The binder covers a helical surface of a DUF4296 domain-containing protein from Cytophagales, where aliphatic and aromatic side chains lie among charged ones. It is a 68-residue minibinder with three helices. All structures and binding outcomes described here are computed predictions, and none comes from an experiment.

Target sequence: MKKLFLLAVSCLFFTCGSKEELPEGLLSESEMIDIMIDIRVAEGKVTHLLLKPDSAKQVFKIMEKRIFEEHDVDTVAYKSSYQYYLLHPEKASVIFSATLDSLNVMKERVTNQR

Starting binder sequence: QSPAASPESVLRFAVRQTRKSLRLVQRLAAAKSPAGKKALIDYLMRRIEAGPLAPELDAALGDDDDDD

In silico complex, binder last:
């Protein structure tokens, strides 16, 4: 029972902690959108390989590493930024909406190609 | 084995997953309780860690396969 209350307090610590780790390591909204597009495409590719879950995760992590290297971004920086933007959901909404719009345009282009 | 994924099906999956995440972020913005906010953030962070094949996360979220 006591652990549940400590977990709630830990949520409050996240808020305090994020102020401490602000902007030096965080990715911009534009960088987050670009990386997220690539990540979502990679997820779709891996899903279609019809691998067992453990193998799919291993392949995905290799692709993810390549994506971060191409963008010159650290995995920790991406995950920290992701969490930061979720604490600011209006900003997260912009990132996810722009990502979705880009993926829809890409899908429409492929669907309409003959 | 089925190595030939069409670009359309890859992108359809990517769109569907992104739309699910966007809906959750919109609910996060509307959430009034700290516990509700935490649960949504935890779920979204777990999606990152789990990658594309996480049936238990898909089942917990519900019926977002309904594209049309």
């Amino acid at each position: 029972m006591k652990k549940l209350f400590l977990l709630a307090v830990s949520c409050l610590f996240f808020t305090c902690g994020s102020k401490e780790e602000l902007p030096e390591g965080l990715l911009s909204e534009s960088e987050m959108i670009d990386i997220m597009i690539d990540i979502r495409v990679a997820e779709g590719k891996v899903t279609h390989l019809l691998l067992k879950p453990d193998s799919a995760k291993q392949v995905f992590k290799i692709m993810e590493k390549r994506i971060f290297e191409e963008h010159d971004v650290d995995t920790v920086a991406y995950k920290s930024s992701y969490q930061y933007y979720l604490l600011h959901p209006e900003k997260a909404s912009v990132i996810f909406s722009a990502t979705l719009d880009s993926l829809n345009v890409m899908k429409e282009r492929v669907t309409n190609q003959r | 084995q089925s190595p030939a994924a069409s670009p359309e099906s890859v992108l359809r999956f990517a769109v569907r997953q992104t739309r699910k995440s966007l809906r959750l972020v919109q609910r996060l913005a509307a959430a009034k309780s700290p516990a509700g906010k935490k649960a949504l953030i935890d779920y979204l962070m777990r999606r990152i860690e789990a990658g594309p094949l996480a049936p238990e996360l898909d089942a917990a979220l519900g019926d977002d396969d309904d594209d049309d």

In the starting model, binder helix 1 lies between two stretches of the target, Arg40 to His48 and Pro89 to Val110. Helix 2 meets target Lys79 to Leu86, and the following loop reaches target Glu43, Val46 and Phe60. Every mutation is in the binder. Each mutant is made from and compared with the baseline, the best design so far, which is initially the starting sequence.

A14Y/L28M is predicted to impair binding severely. In helix 1, Ala14 sits against target Arg40 and Leu103. Tyrosine also reaches target Gly44 and hydrogen-bonds to the Val41 backbone, but binder Val10 loses Val41 and binder Thr18 loses its hydrogen bond to Arg40. Met28 keeps target Leu86 and gives up Pro89. The ring may crowd a closely fitted site, although the two mutations are not separated.

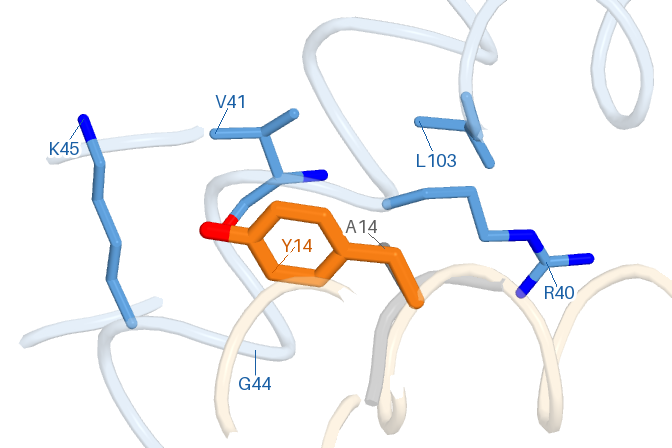
A14Y, with the old side chain in gray, the new one in orange, and target Arg40, Val41, Gly44 and Leu103 in blue. Here and below, any dashes link polar atoms that lie close in one sampled model; a bond that most other predictions lack is treated as absent in the text.

R12D leaves predicted binding about the same. Arg12 in helix 1 only grazes target Lys107, whereas aspartate forms a salt bridge with it. The new pairing brings no clear benefit, so the baseline keeps arginine.

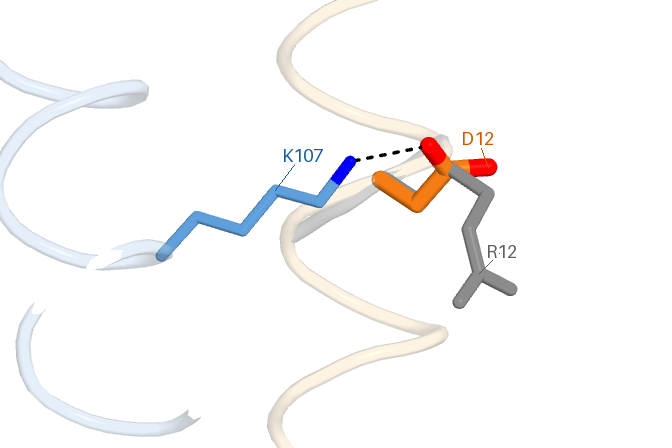
R12D beside target Lys107.

I48R is predicted to improve binding. Ile48 in helix 2 contacts target Tyr82; arginine keeps that contact, extends along target Tyr78 and Lys79, and forms a salt bridge with target Glu64. A long, positively charged side chain probably suits this site because its hydrocarbon stem can lie against the tyrosines while its tip approaches an acid. This mutant becomes the baseline.

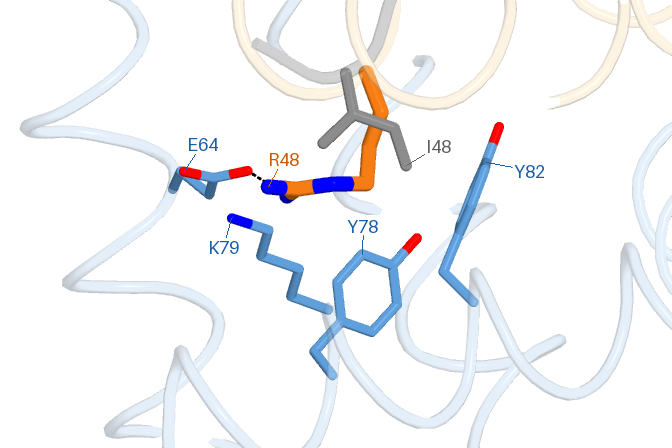
I48R among target Glu64, Tyr78, Lys79 and Tyr82.

The double mutant L11E/P52N is predicted to impair binding and is not kept. Glu11 in helix 1 retains the leucine's contacts with target Met106, Lys107 and Val110, but puts a charge on a largely nonpolar patch. In the loop, Asn52 hydrogen-bonds to target Glu43 and loses the proline's contacts with Val46 and Phe60, which binder Leu53 takes up. Lost hydrophobic character at either position could be responsible.

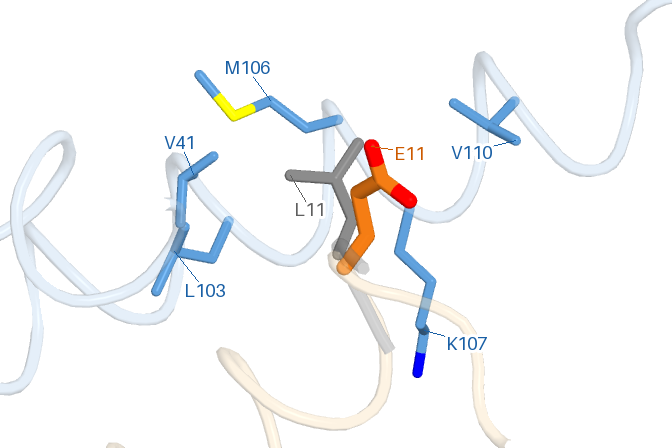
L11E with target Met106, Lys107 and Val110.

With S9E/T18S, both in helix 1, predicted binding is essentially unchanged. Glu9 still touches target His48 but lacks the serine's hydrogen bond. Ser18 stays against target Arg40 and Leu100 without the threonine's hydrogen bond to Arg40 or its contact with Thr99. Neither hydrogen bond appears essential, and the baseline stands.

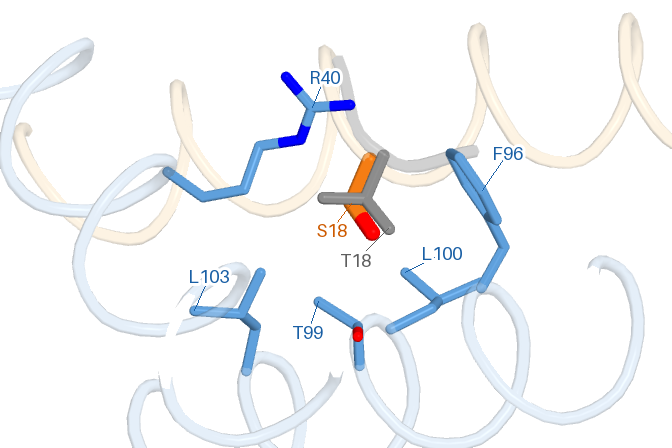
T18S near target Arg40, Thr99 and Leu100.

D64S has no appreciable effect on predicted binding and is set aside. Neither aspartate nor serine makes a lasting contact with the target from this position in the binder's acidic tail.

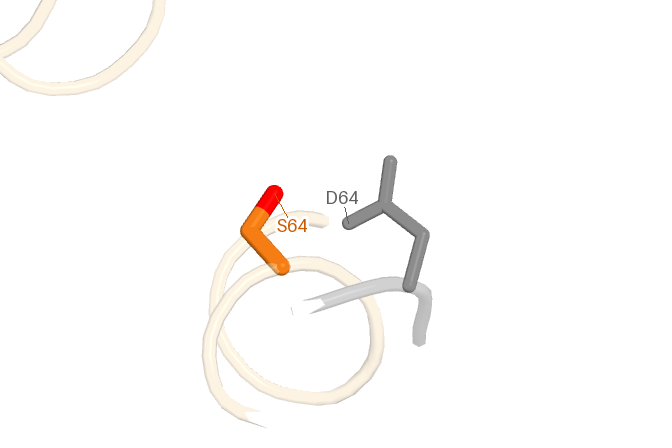
D64S, with no target residue near enough to be drawn.

Together, L11F/R48F are predicted to impair binding. Phe11 keeps the leucine's partners and adds target Val41. Phe48 still lies against target Tyr78, Lys79 and Tyr82 but cannot pair with Glu64, and neighbouring binder Glu49 loses its salt bridge and backbone hydrogen bond to target Lys61. The cost may come from the missing charge at position 48, the extra bulk at position 11, or both.

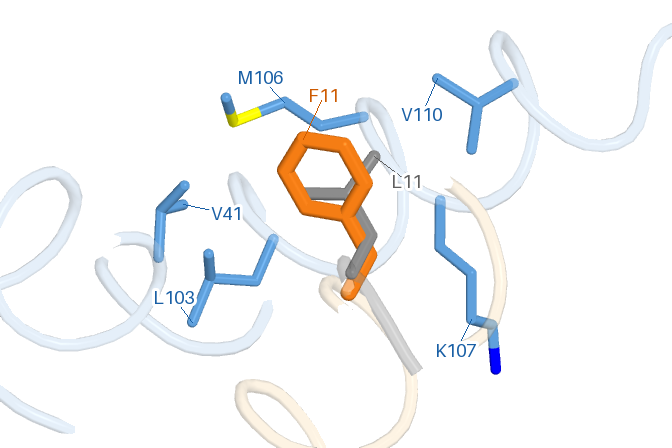
L11F among target Val41, Met106, Lys107 and Val110.

L22A/V25L is also predicted to impair binding. Both helix 1 residues lie against target Phe96, which Ala22 scarcely reaches. Leu25 keeps target Ala92 and Phe96 but loses the valine's contact with Ser93, while binder Ala29 parts from target Pro89. Enlarging one side chain apparently does not make up for shrinking the other, and may itself disturb the fit.

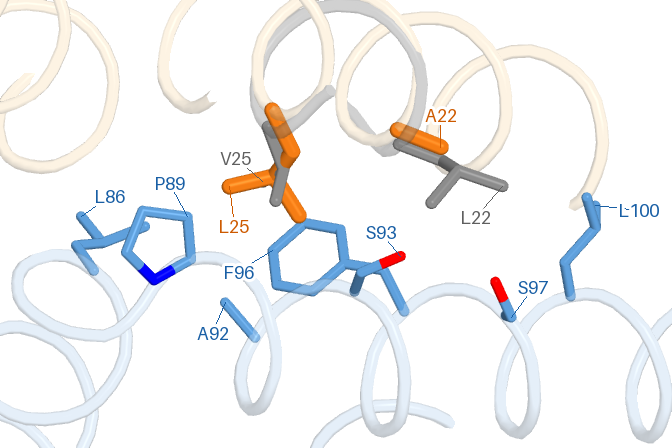
L22A and V25L with target Pro89, Ala92, Ser93 and Phe96.

Predicted binding holds steady with L28I. Leu28 touches target Leu86 and Pro89, whereas isoleucine keeps only Pro89; elsewhere, binder Ile41 gains target Leu87. The contact from position 28 to Leu86 seems dispensable, but with no gain the baseline retains leucine.

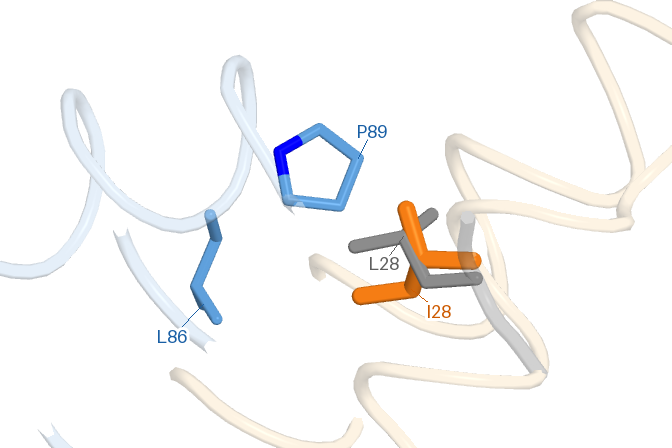
L28I beside target Leu86 and Pro89.

F13Y/T18Q makes little difference to predicted binding and is not adopted. Tyr13 in helix 1 covers target Glu43, Gly44 and Thr47 as phenylalanine does. Gln18 preserves the threonine's contacts, including the hydrogen bond to target Arg40, and also touches target Leu103 and hydrogen-bonds to the Phe96 backbone. The site seems to accommodate a longer polar residue without rewarding it.

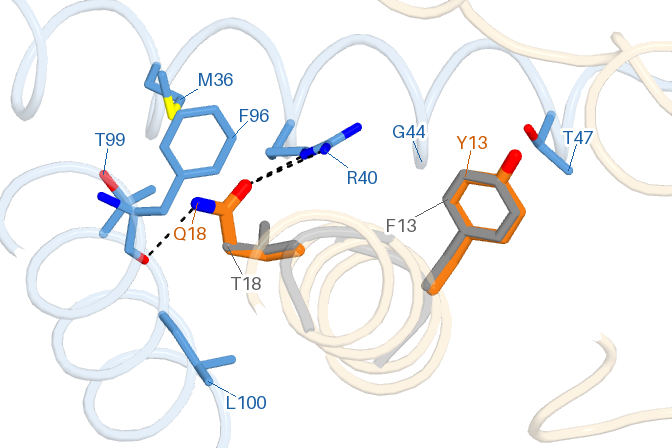
F13Y and T18Q with target Arg40, Gly44, Thr47 and Phe96.

L28Y/M45A is predicted to impair binding greatly. Met45 in helix 2 spans target Lys79, Tyr82, Gln83 and Leu86, and alanine holds none of them. Nearby, binder Arg48 loses target Glu64 and Tyr78. Tyr28 loses target Leu86, but the tolerated isoleucine does so too. Removal of the methionine is therefore the likelier cause, although the bulk of tyrosine may contribute.

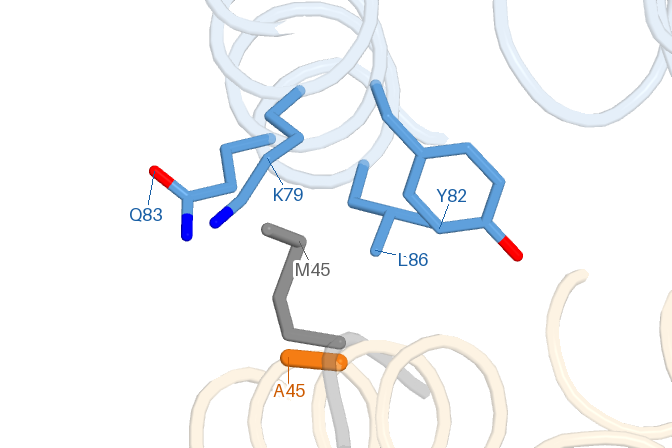
M45A facing target Lys79, Tyr82, Gln83 and Leu86.

For E8R/R48K, predicted binding stays level with the baseline, which is retained. Position 8 in helix 1 only brushes the target around Val110 and Thr111 with either charge. Lys48 keeps target Tyr78, Lys79 and Tyr82 but lacks the salt bridge to Glu64. This suggests that a long, positive side chain matters more here than that particular bridge.

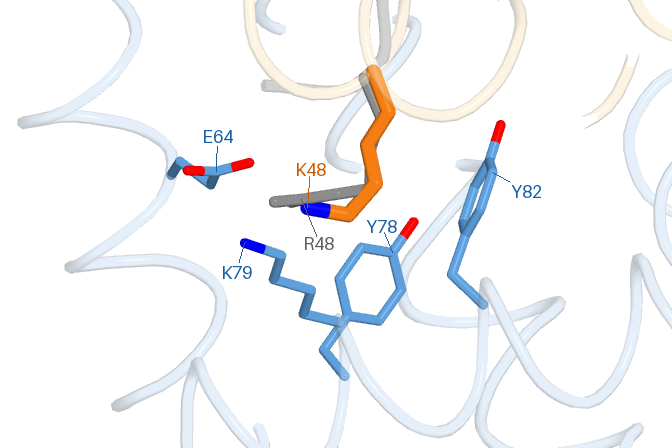
R48K with target Glu64, Tyr78, Lys79 and Tyr82.

Q17N/T18Q is predicted neither to improve nor to impair binding. In helix 1, Asn17 settles against target Arg40, which Gln17 only skims. Gln18 again keeps the hydrogen bond to Arg40 and adds one to the backbone of target Phe96. These extra contacts bring no evident advantage, and the mutant is dropped.

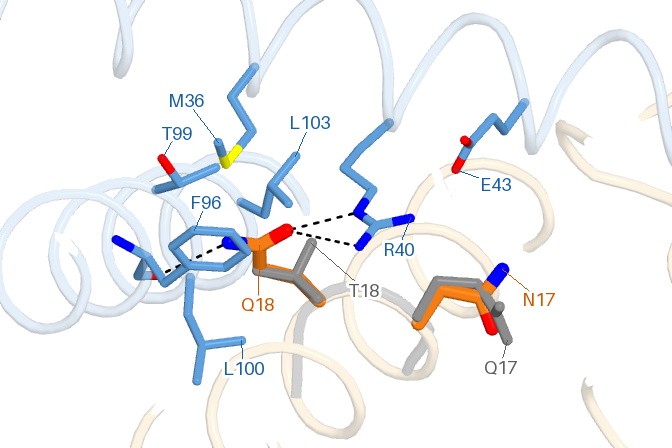
Q17N and T18Q near target Arg40, Glu43, Phe96 and Leu100.

The pair A14Q/P52D is predicted to impair binding. Gln14 trades the alanine's contact with target Leu103 for Gly44, and binder Phe13 loses target Glu43 and Gly44. Asp52 forms a salt bridge with target Arg40, but sits close to the like-charged Glu43 and gives up the proline's contacts with Val46 and Phe60. Crowding at position 14 and polarity at position 52 are both consistent with the earlier mutants, though neither is tested alone.

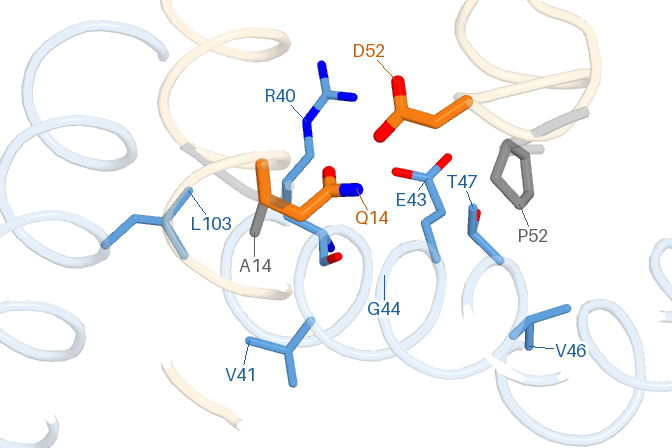
A14Q and P52D with target Arg40, Glu43, Gly44, Val46 and Leu103.

V15Y leaves predicted binding much as it is. Val15 in helix 1 touches target Leu100, Leu103 and Asn104, and tyrosine keeps all but Leu103. There appears to be room for a ring here, but valine stays in the baseline.

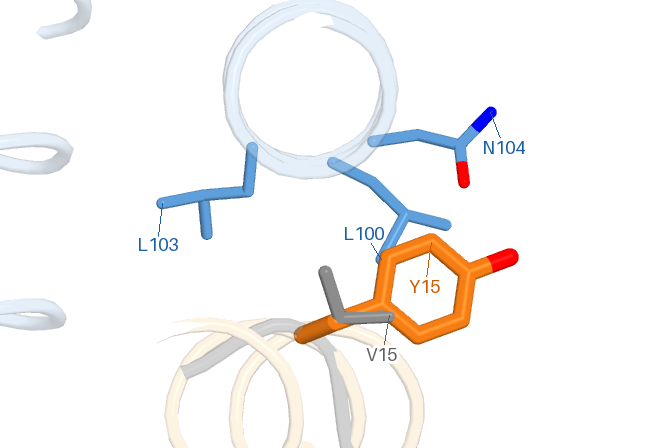
V15Y beside target Leu100, Leu103 and Asn104.

P7A/P55I is predicted to improve binding, and both mutations enter the baseline. Ala7 in helix 1 touches target Val110 as proline does, while Ile55 in helix 3 loses the proline's marginal contact with target Pro53. Among other shifts, binder Glu8 gains a hydrogen bond to target Thr111 and binder Arg48 loses target Tyr78. The contacts do not explain the gain. Replacing prolines may favor the helices, but neither mutation can be credited individually.

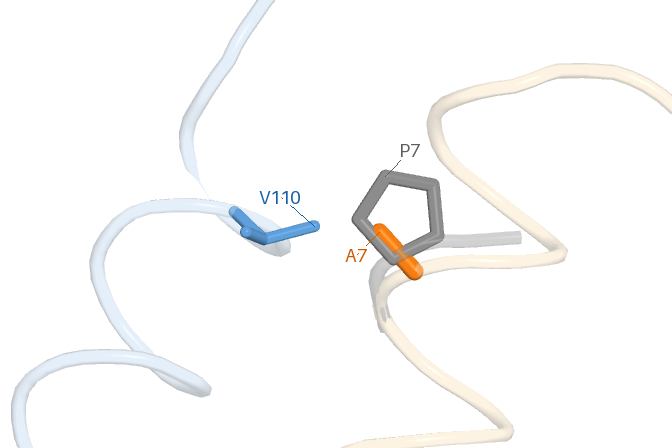
P7A next to target Val110.

E56L produces no clear change in predicted binding and is not carried forward. This helix 3 position has no persistent contact with the target as either glutamate or leucine.

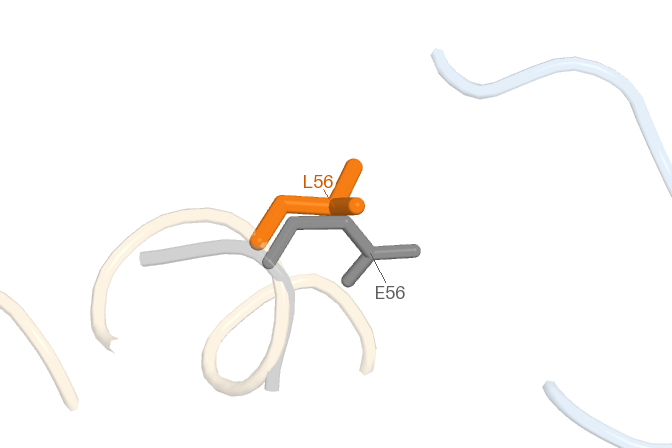
E56L, with no target residue within drawing range.

The best design overall carries P7A/I48R/P55I and is predicted to bind better than the starting sequence, with a confidently modelled interface.

Final binder sequence: QSPAASAESVLRFAVRQTRKSLRLVQRLAAAKSPAGKKALIDYLMRRREAGPLAIELDAALGDDDDDD

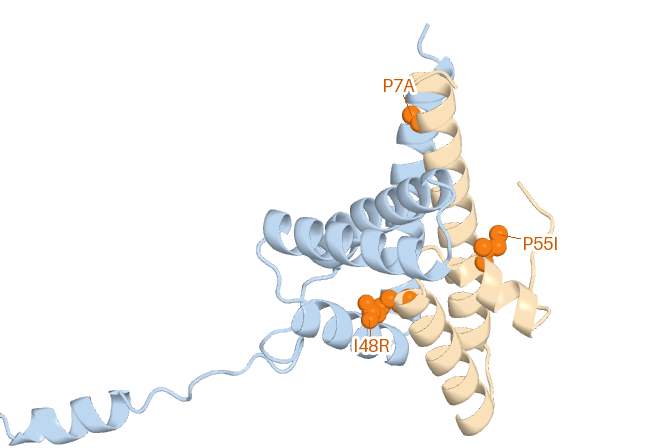
The whole final complex, with the target in pale blue, the binder in pale orange, and the side chains changed by P7A/I48R/P55I as orange spheres.

The predictions favor a binder with a closely fitted, mostly hydrophobic face on helix 1: Leu11 against target Met106 and Val110, a small Ala14 beside target Arg40 and Leu103, and Leu22 and Val25 around target Phe96. On helix 2 they favor Met45 across target Tyr82 and Leu86, and a long, positive residue at position 48, arginine or apparently lysine, near target Glu64 and Tyr82. They also favor proline at loop position 52, against target Val46 and Phe60, and the joint replacement of the helical prolines at binder positions 7 and 55. Of these preferences, only arginine at position 48 rests on an isolated mutation; the rest are inferred from pairs.

Binder positions 8, 9, 12, 13, 15, 17, 18, 56 and 64 tolerate the substitutions tried, and an extra hydrogen bond or salt bridge does not reliably improve predicted binding. The changes the predictions argue against are bulk at binder position 14, an acid or a ring at 11, a ring at 48, polar replacements at 52, and trimming Leu22 or Met45 to alanine, with similar caution for the accompanying leucine at 25 and methionine or tyrosine at 28.